Side-chain swaps in a minibinder against a TetR family regulator

The target is a TetR family transcriptional regulator from Mycobacterium.

Target sequence: MSNVLDAISTEHRPVIEQELENRNPALFDELRRTEKPTNEQSDAVIDLLSDALMKTFGPDWVPNDYGLKIERAIDAYLETWPIYR

Starting binder sequence: SFMYIVVRKVIKAAQEMNTEEMVEFLENLLAEVEELLEEEDTQERRGTVEWIEQQLEKYRERLAAEQ

Co-folded model of the target and the binder:
């Protein structure tokens, strides 16, 4: 079975998996068992990536190199799994 | 934080708007944040302006490629 994360570009998948493991391992497990995410699951992924991104801003309010990777990972997730409401 | 609010607003808009709509949204948001920067010059507001400008450049590039 191809899960939610398998569909994401291999370049950007590691950052998403790392943040899921660190911040919400239960959601990580759910996504590994799911072929297509619900809107609620996608909202939760985007929320946790956004929180992680904000932690990469230094005192100059500029994201570091990891923060830029998170920005690109958010883009990659939404290109793969758009949230239609 | 102020920048967190702005970043979340932009990400949420990207979920719902097409490229042309995003360019207009970012242009309006930039103008609003630039007004705030003029009222009080803080490093956070400078960083927010700079980040919005980067997003705007990205979406203008996408829009040009779509046409």
């Amino acid at each position: 079975m191809s899960n939610v994360l398998d569909a994401i570009s291999t370049e950007h998948r590691p950052v998403i998996e790392q943040e899921l493991e660190n911040r919400n391992p239960a959601l990580f497990d759910e996504l590994r068992r799911t072929e297509k995410p619900t809107n609620e699951q996608s909202d939760a992924v985007i929320d946790l990536l956004s929180d992680a991104l904000m932690k990469t801003f230094g005192p100059d309010w500029v994201p570091n190199d990891y923060g830029l990777k998170i920005e690109r990972a958010i883009d990659a997730y939404l290109e793969t799994w758009p949230i239609y409401r | 934080s102020f920048m967190y609010i702005v970043v979340r607003k932009v990400i949420k808009a990207a979920q719902e708007m097409n490229t042309e709509e995003m360019v207009e949204f970012l242009e309006n948001l930039l103008a609003e944040v630039e007004e705030l920067l003029e009222e009080e010059d803080t490093q956070e507001r400078r960083g927010t302006v700079e980040w919005i400008e980067q997003q705007l450049e990205k979406y203008r590039e996408r829009l040009a490629a779509e046409q």

All structures and binding effects described here are computed, not measured.

Design 1. Problem: Compared with the starting binder, which is the first running best, does the E44K+R62K version have improved binding? Solution: No, predicted binding declines. Both positions lie in the binder's third helix, where E44 rests against target W61 and R62 forms a salt bridge with target D75. The variant cannot be placed reliably on the target, so its contacts are unknown, and this design alone cannot show which swap is responsible.

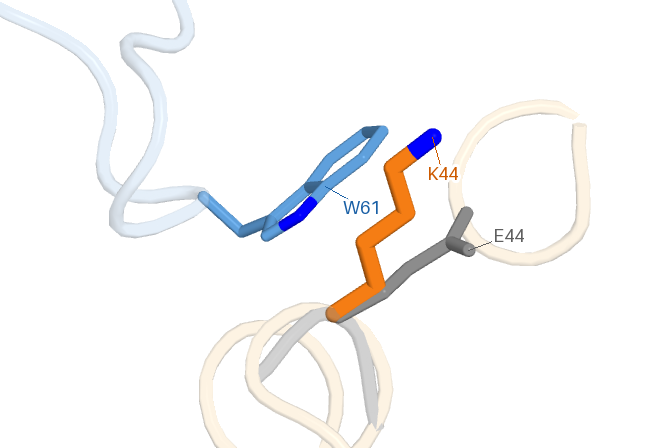
E44K near target W61, with the variant laid onto the earlier design's pose, the old side chain in gray, the new one in orange and the target in blue. Only one of the repeated predictions is pictured each time, with dashes for its possible hydrogen bonds; the description keeps to bonds found in a majority of the models.

Design 2. Problem: Would E16D+Q43V be worth keeping for binding purposes? Solution: Not especially; predicted binding barely changes. In the binder's first helix, shortening E16 to aspartate removes a faint contact with target R85. In its third helix, Q43 grazes target P59, D60 and W61, whereas valine settles against D60. These changes may be unimportant or may offset each other, and the starting binder remains the running best.

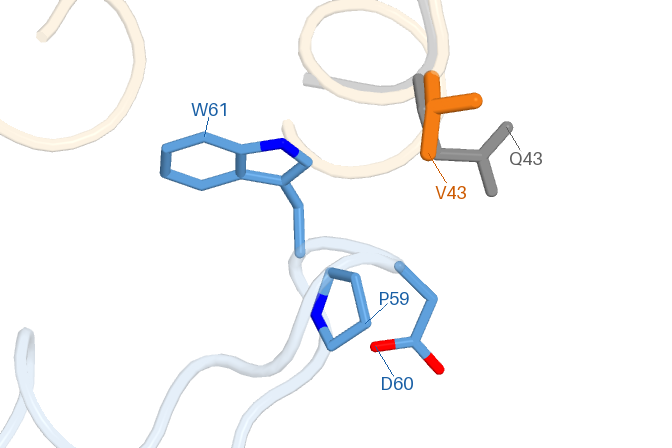
Q43V beside target P59, D60 and W61.

Design 3. Problem: Which label fits W51H: beneficial, detrimental or neutral? Solution: Detrimental, according to the prediction. Binder W51, in the third helix, makes a hydrogen bond to target E71, and with histidine there no dependable bound arrangement emerges. Histidine can also donate a hydrogen bond, so the reach or broad surface of tryptophan may be what matters. W51 stays.

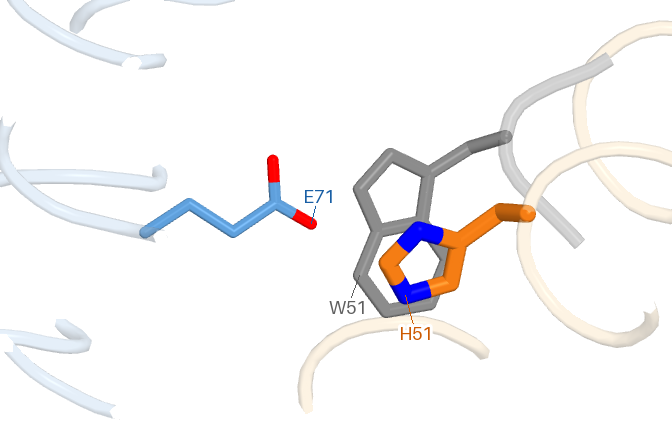
W51H with target E71.

Design 4. Problem: Does Y4F give this binder better affinity than the running best has? Solution: Yes, far better predicted affinity. Binder Y4, in the first helix, hydrogen-bonds to target D51 and lies against M54. Phenylalanine gives up that bond, keeps M54 and adds target F57 and W61, while binder R8 also comes to rest on M54. Losing the hydroxyl probably frees the ring to settle into this nonpolar patch. The design becomes the running best.

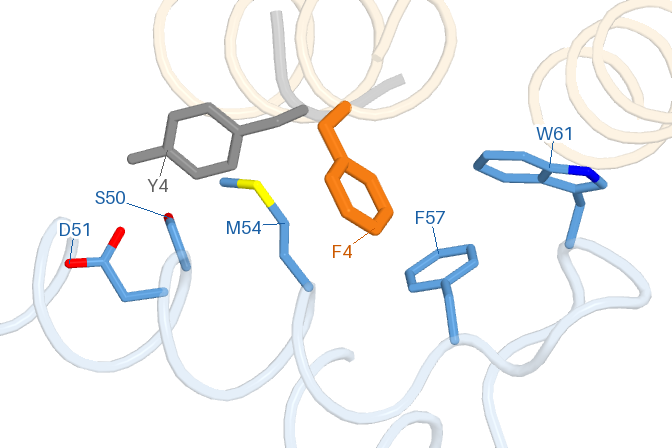
Y4F among target S50, D51, M54, F57 and W61.

Design 5. Problem: Does R45L+E50A damage the interface? Solution: No, it is predicted to benefit binding. Neither of these positions in the binder's third helix holds a lasting contact with the target before or after, so the contacts do not explain the gain. Leucine and alanine both suit helices and might steady the fold, but their effects cannot be separated. Both swaps join Y4F in the running best.

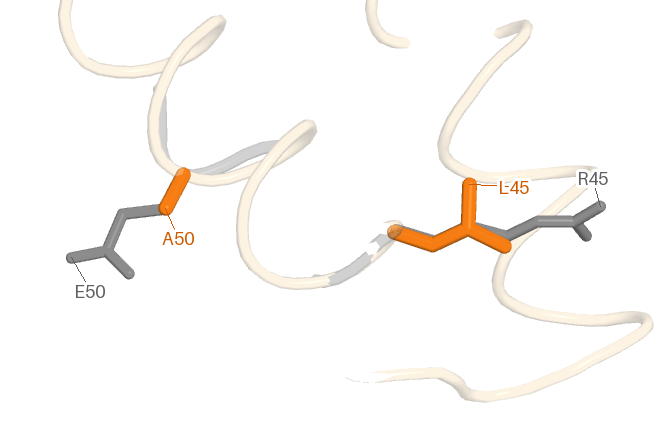
R45L+E50A on the binder, with no target residue near enough to be drawn.

Design 6. Problem: Would the F4V variant be preferred over the running best for engaging the target? Solution: No, the running best is predicted to bind far better. Valine at binder position 4 still meets target M54 but loses F57 and W61. It is nonpolar, like phenylalanine, but seems too short to span the patch.

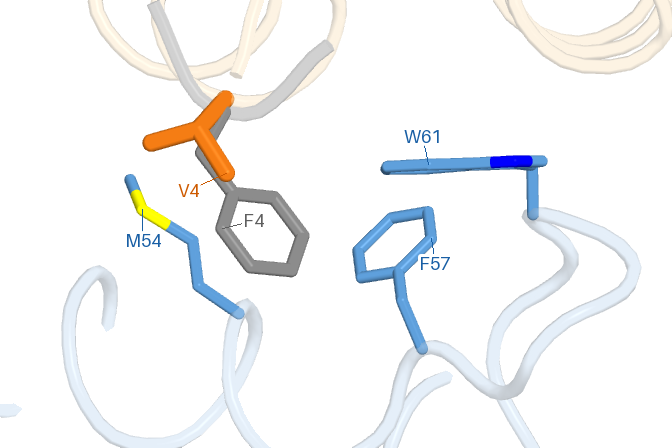
F4V facing target M54, F57 and W61.

Design 7. Problem: Compared with the running best, does the F4I version have improved binding? Solution: No, predicted binding declines sharply. Isoleucine also keeps target M54 while losing F57 and W61. Elsewhere, binder Q15 gains a hydrogen bond to target D43, and binder Q43 comes away from target W61. A somewhat larger branched side chain apparently cannot stand in for a flat aromatic ring, and F4 stays.

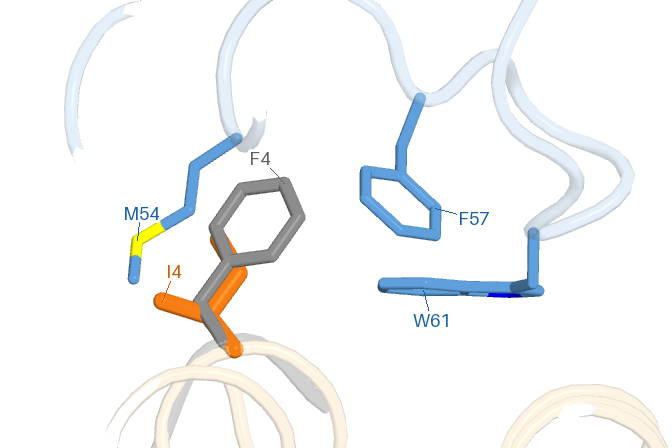
F4I facing target M54, F57 and W61.

Design 8. Problem: If G47I were adopted, would it be worth keeping? Solution: No, computed binding falls steeply with it. Binder G47, in the third helix, only brushes target W61. Isoleucine presses against that ring, but binder F4 loses W61 and binder W51 loses target F57. New hydrogen bonds, from binder Q15 to target D43 and from binder Q55 to target E71, do not make up the difference. The added bulk probably pries the aromatic cluster apart.

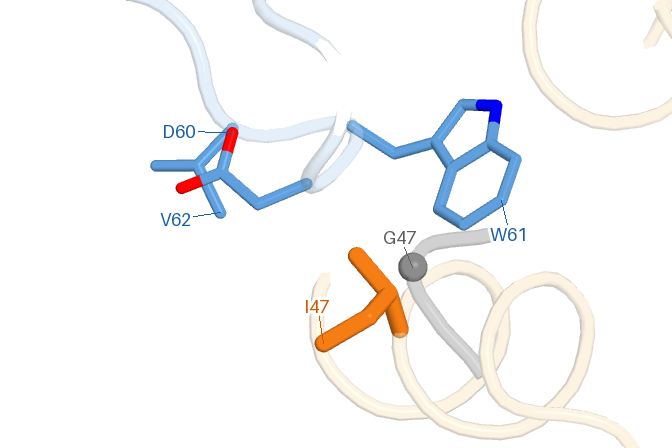
G47I next to target D60, W61 and V62.

Design 9. Problem: Is Q15K best labelled beneficial, detrimental or neutral? Solution: Beneficial, as modelled. Binder Q15, in the first helix, lies against target I46 and I83. Lysine keeps those contacts, adds salt bridges to target D43 and D47, and makes a backbone-to-backbone hydrogen bond with target Y84. Binder A14 also gains a backbone hydrogen bond to target R85. Lysine seems to suit this mixed site by laying its carbon chain on the isoleucines and offering its charge to the aspartates. The swap enters the running best.

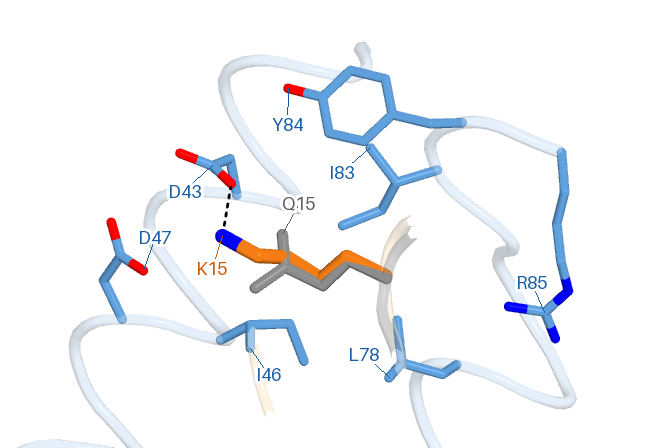
Q15K among target D43, I46, D47, L78, I83, Y84 and R85.

Design 10. Problem: Does R62N give better affinity than the running best has? Solution: No, predicted affinity is about equal. Asparagine in the binder's third helix loses the salt bridge to target D75 and finds no stable partner. Binder K15 gains packing against target Y84, while binder A14 loses its bond to target R85. The R62 salt bridge therefore looks dispensable, but the swap offers no gain and is not carried forward.

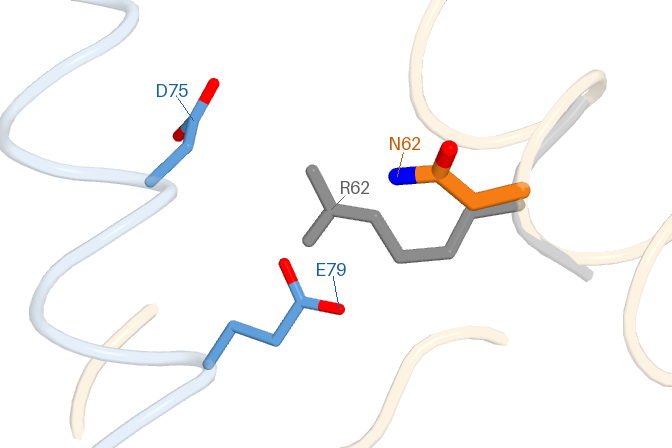
R62N near target D75 and E79.

Design 11. Problem: Does E44D damage the interface between binder and target? Solution: Yes, binding is expected to suffer badly. Aspartate at binder position 44 touches target W61 as glutamate does, but neighboring binder Q43 loses its contact with that ring. The charge is unchanged, so the shorter reach or aspartate's poorer fit in a helix may be responsible. The contacts alone hardly explain so large a drop.

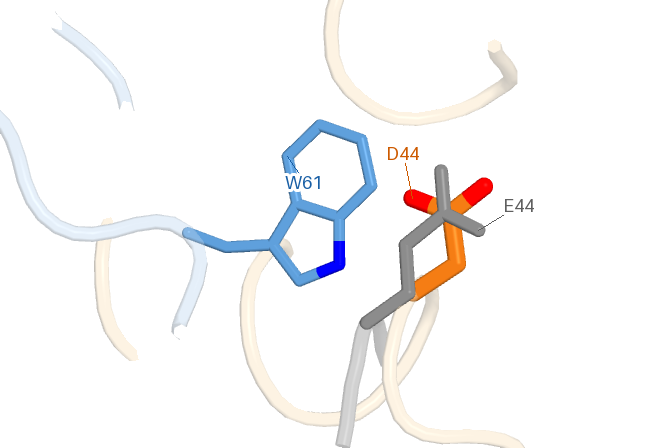
E44D against target W61.

Design 12. Problem: Would the K15M variant be preferred over the running best? Solution: No; neither is predicted to bind better. Methionine at binder position 15 gives up the salt bridges and the backbone bond to target Y84, and nestles against target D43, I46, L78 and I83. Binder V7 loses target M54, and binder A14 loses its bond to target R85. Broader packing by a long, flexible side chain may compensate for the missing charge. The running best keeps K15.

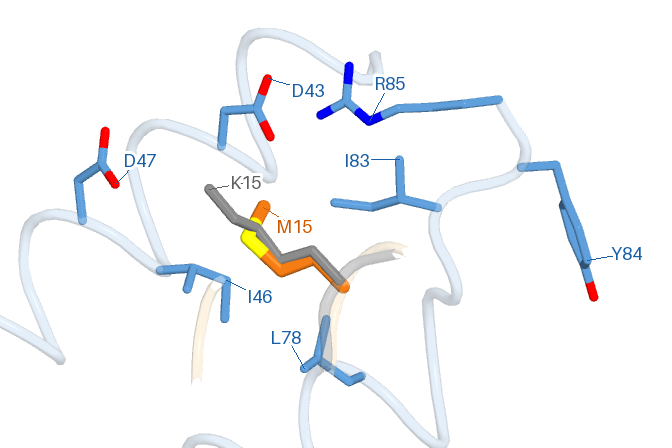
K15M among target D43, I46, D47, L78, I83, Y84 and R85.

Design 13. Problem: Set against the running best, does the K15L version show improved binding? Solution: No, modelled binding declines. Leucine contacts target I46, L78 and I83, and the backbone bond moves from target Y84 to I83. The salt bridges of binder K15 disappear, as does the bond from binder A14 to target R85, although binder K12 now pairs with target D47. Since methionine is tolerated, lost charge is unlikely to be the whole reason; leucine's shorter, branched shape may fit less well.

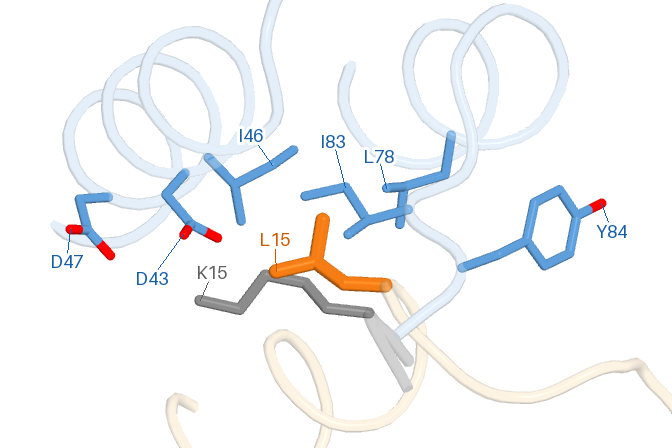
K15L among target D43, I46, D47, L78, I83 and Y84.

Design 14. Problem: Would G47D be worth adopting for binding purposes? Solution: No, predicted binding is far poorer with it. Binder G47 sits just within reach of target W61, and the aspartate variant has no trustworthy placement from which to read contacts. With both a nonpolar and a charged replacement faring badly, the likely lesson is that this spot has little room for a side chain.

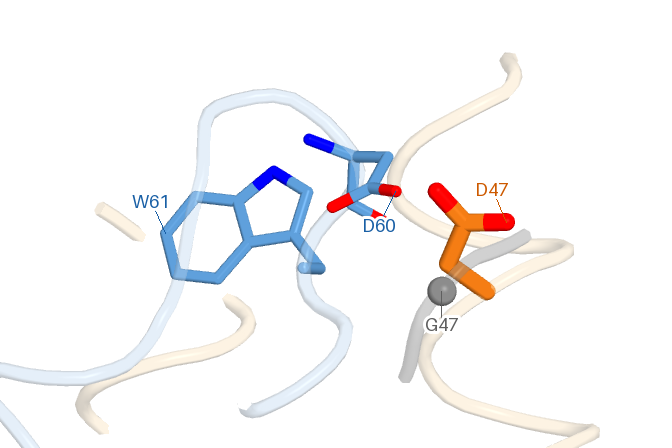
G47D next to target D60 and W61.

Design 15. Problem: Which label suits E44D+Y59F: beneficial, detrimental or neutral? Solution: Strongly detrimental in the prediction. In the binder's third helix, position 44 still touches target W61, while position 59 loses a glancing contact with target D75. The bond from binder A14 to target R85 also goes. E44D alone causes a large drop in design 11, so it could account for this result, and the effect of Y59F remains unknown.

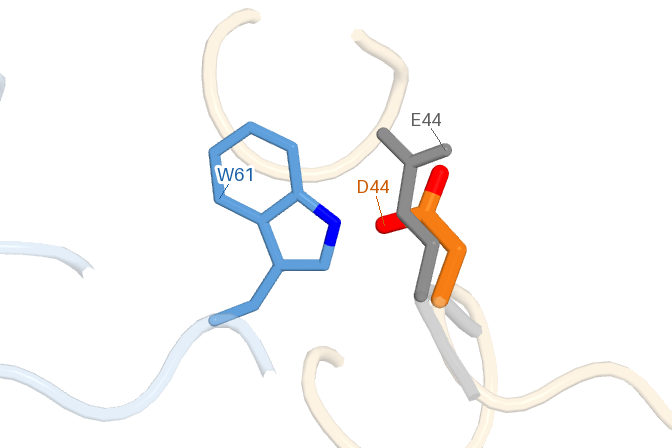
The E44D swap of this pair, beside target W61.

Design 16. Problem: Does S1L+M17D give the binder better affinity than the running best has? Solution: No, much poorer predicted affinity. Both positions lie in binder loops. Binder S1 rests on target W61, which leucine only skims, and binder M17 has a light contact with target R85, which aspartate lacks. The backbone bonds from binder A14 to target R85 and from binder K15 to target Y84 are lost too. Both ends of the interface seem disturbed, and neither swap can be singled out.

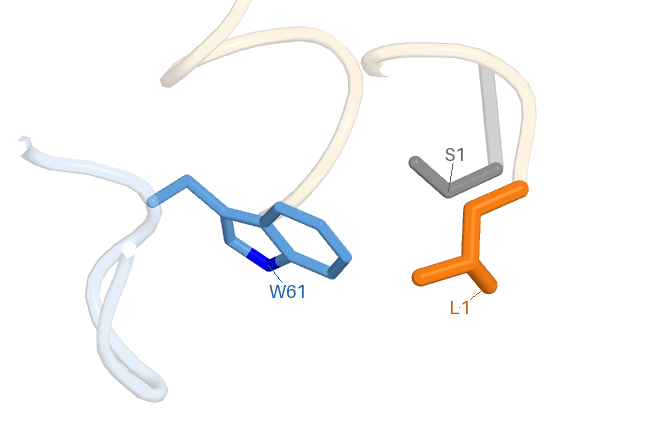
S1L beside target W61.

Design 17. Problem: Does E16K damage the interface? Solution: No, binding is expected to hold about level. Either side chain at binder position 16 leans on target Y84. Binder K15 trades its backbone bond with Y84 for packing against it, and binder A14 loses its bond to target R85. Reversing the charge has little net effect, which suggests that this position does not depend on it. The running best is unchanged.

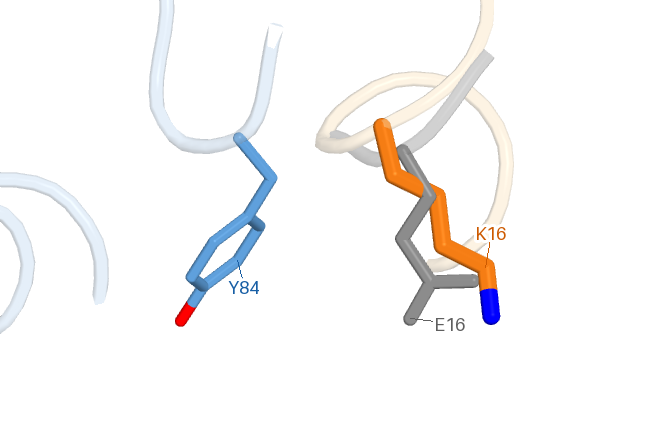
E16K against target Y84.

The best binder overall is design 9, which carries Y4F+Q15K+R45L+E50A. It is predicted to bind far better than the starting binder, and its interface is modelled with confidence.

Final binder sequence: SFMFIVVRKVIKAAKEMNTEEMVEFLENLLAEVEELLEEEDTQELRGTVAWIEQQLEKYRERLAAEQ

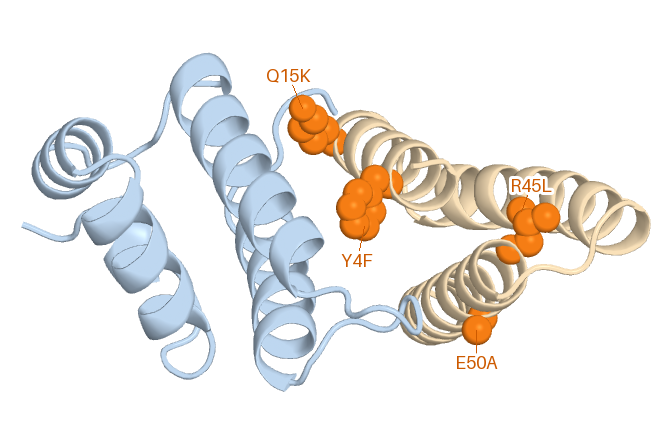
The whole final complex, with the target in pale blue, the binder in pale orange and the side chains that differ from the start as orange spheres.

Against this target, the predictions favor a close fit to the nonpolar patch formed by M54, F57 and W61. Binder position 4 needs phenylalanine, which does far better than tyrosine, valine or isoleucine. Binder S1, M3, V7, R8, Q43, E44 and W51 line the same patch. Glycine is favored at binder position 47, apparently because it leaves room for target W61, as are glutamate at 44 and tryptophan at 51, which also bonds to target E71.

At the mixed site around target D43, I46, D47 and I83, the predictions favor a long, flexible side chain at binder position 15: lysine for its salt bridges or, about equally, methionine for its packing. Binder R8 and K58 supply further salt bridges, to target D51 and D75 respectively, though no swap tests them. Binder positions 16 and 62 appear more forgiving, and binder L45 and A50 are favored as a pair without any lasting hold on the target.

The changes to avoid in the binder, on these predictions, are a hydroxyl or a branched aliphatic side chain at 4, leucine at 15, aspartate at 44, added bulk at 47, histidine at 51, and the pairs E44K+R62K and S1L+M17D. New hydrogen bonds are not expected to repay the loss of aromatic packing around target F57 and W61.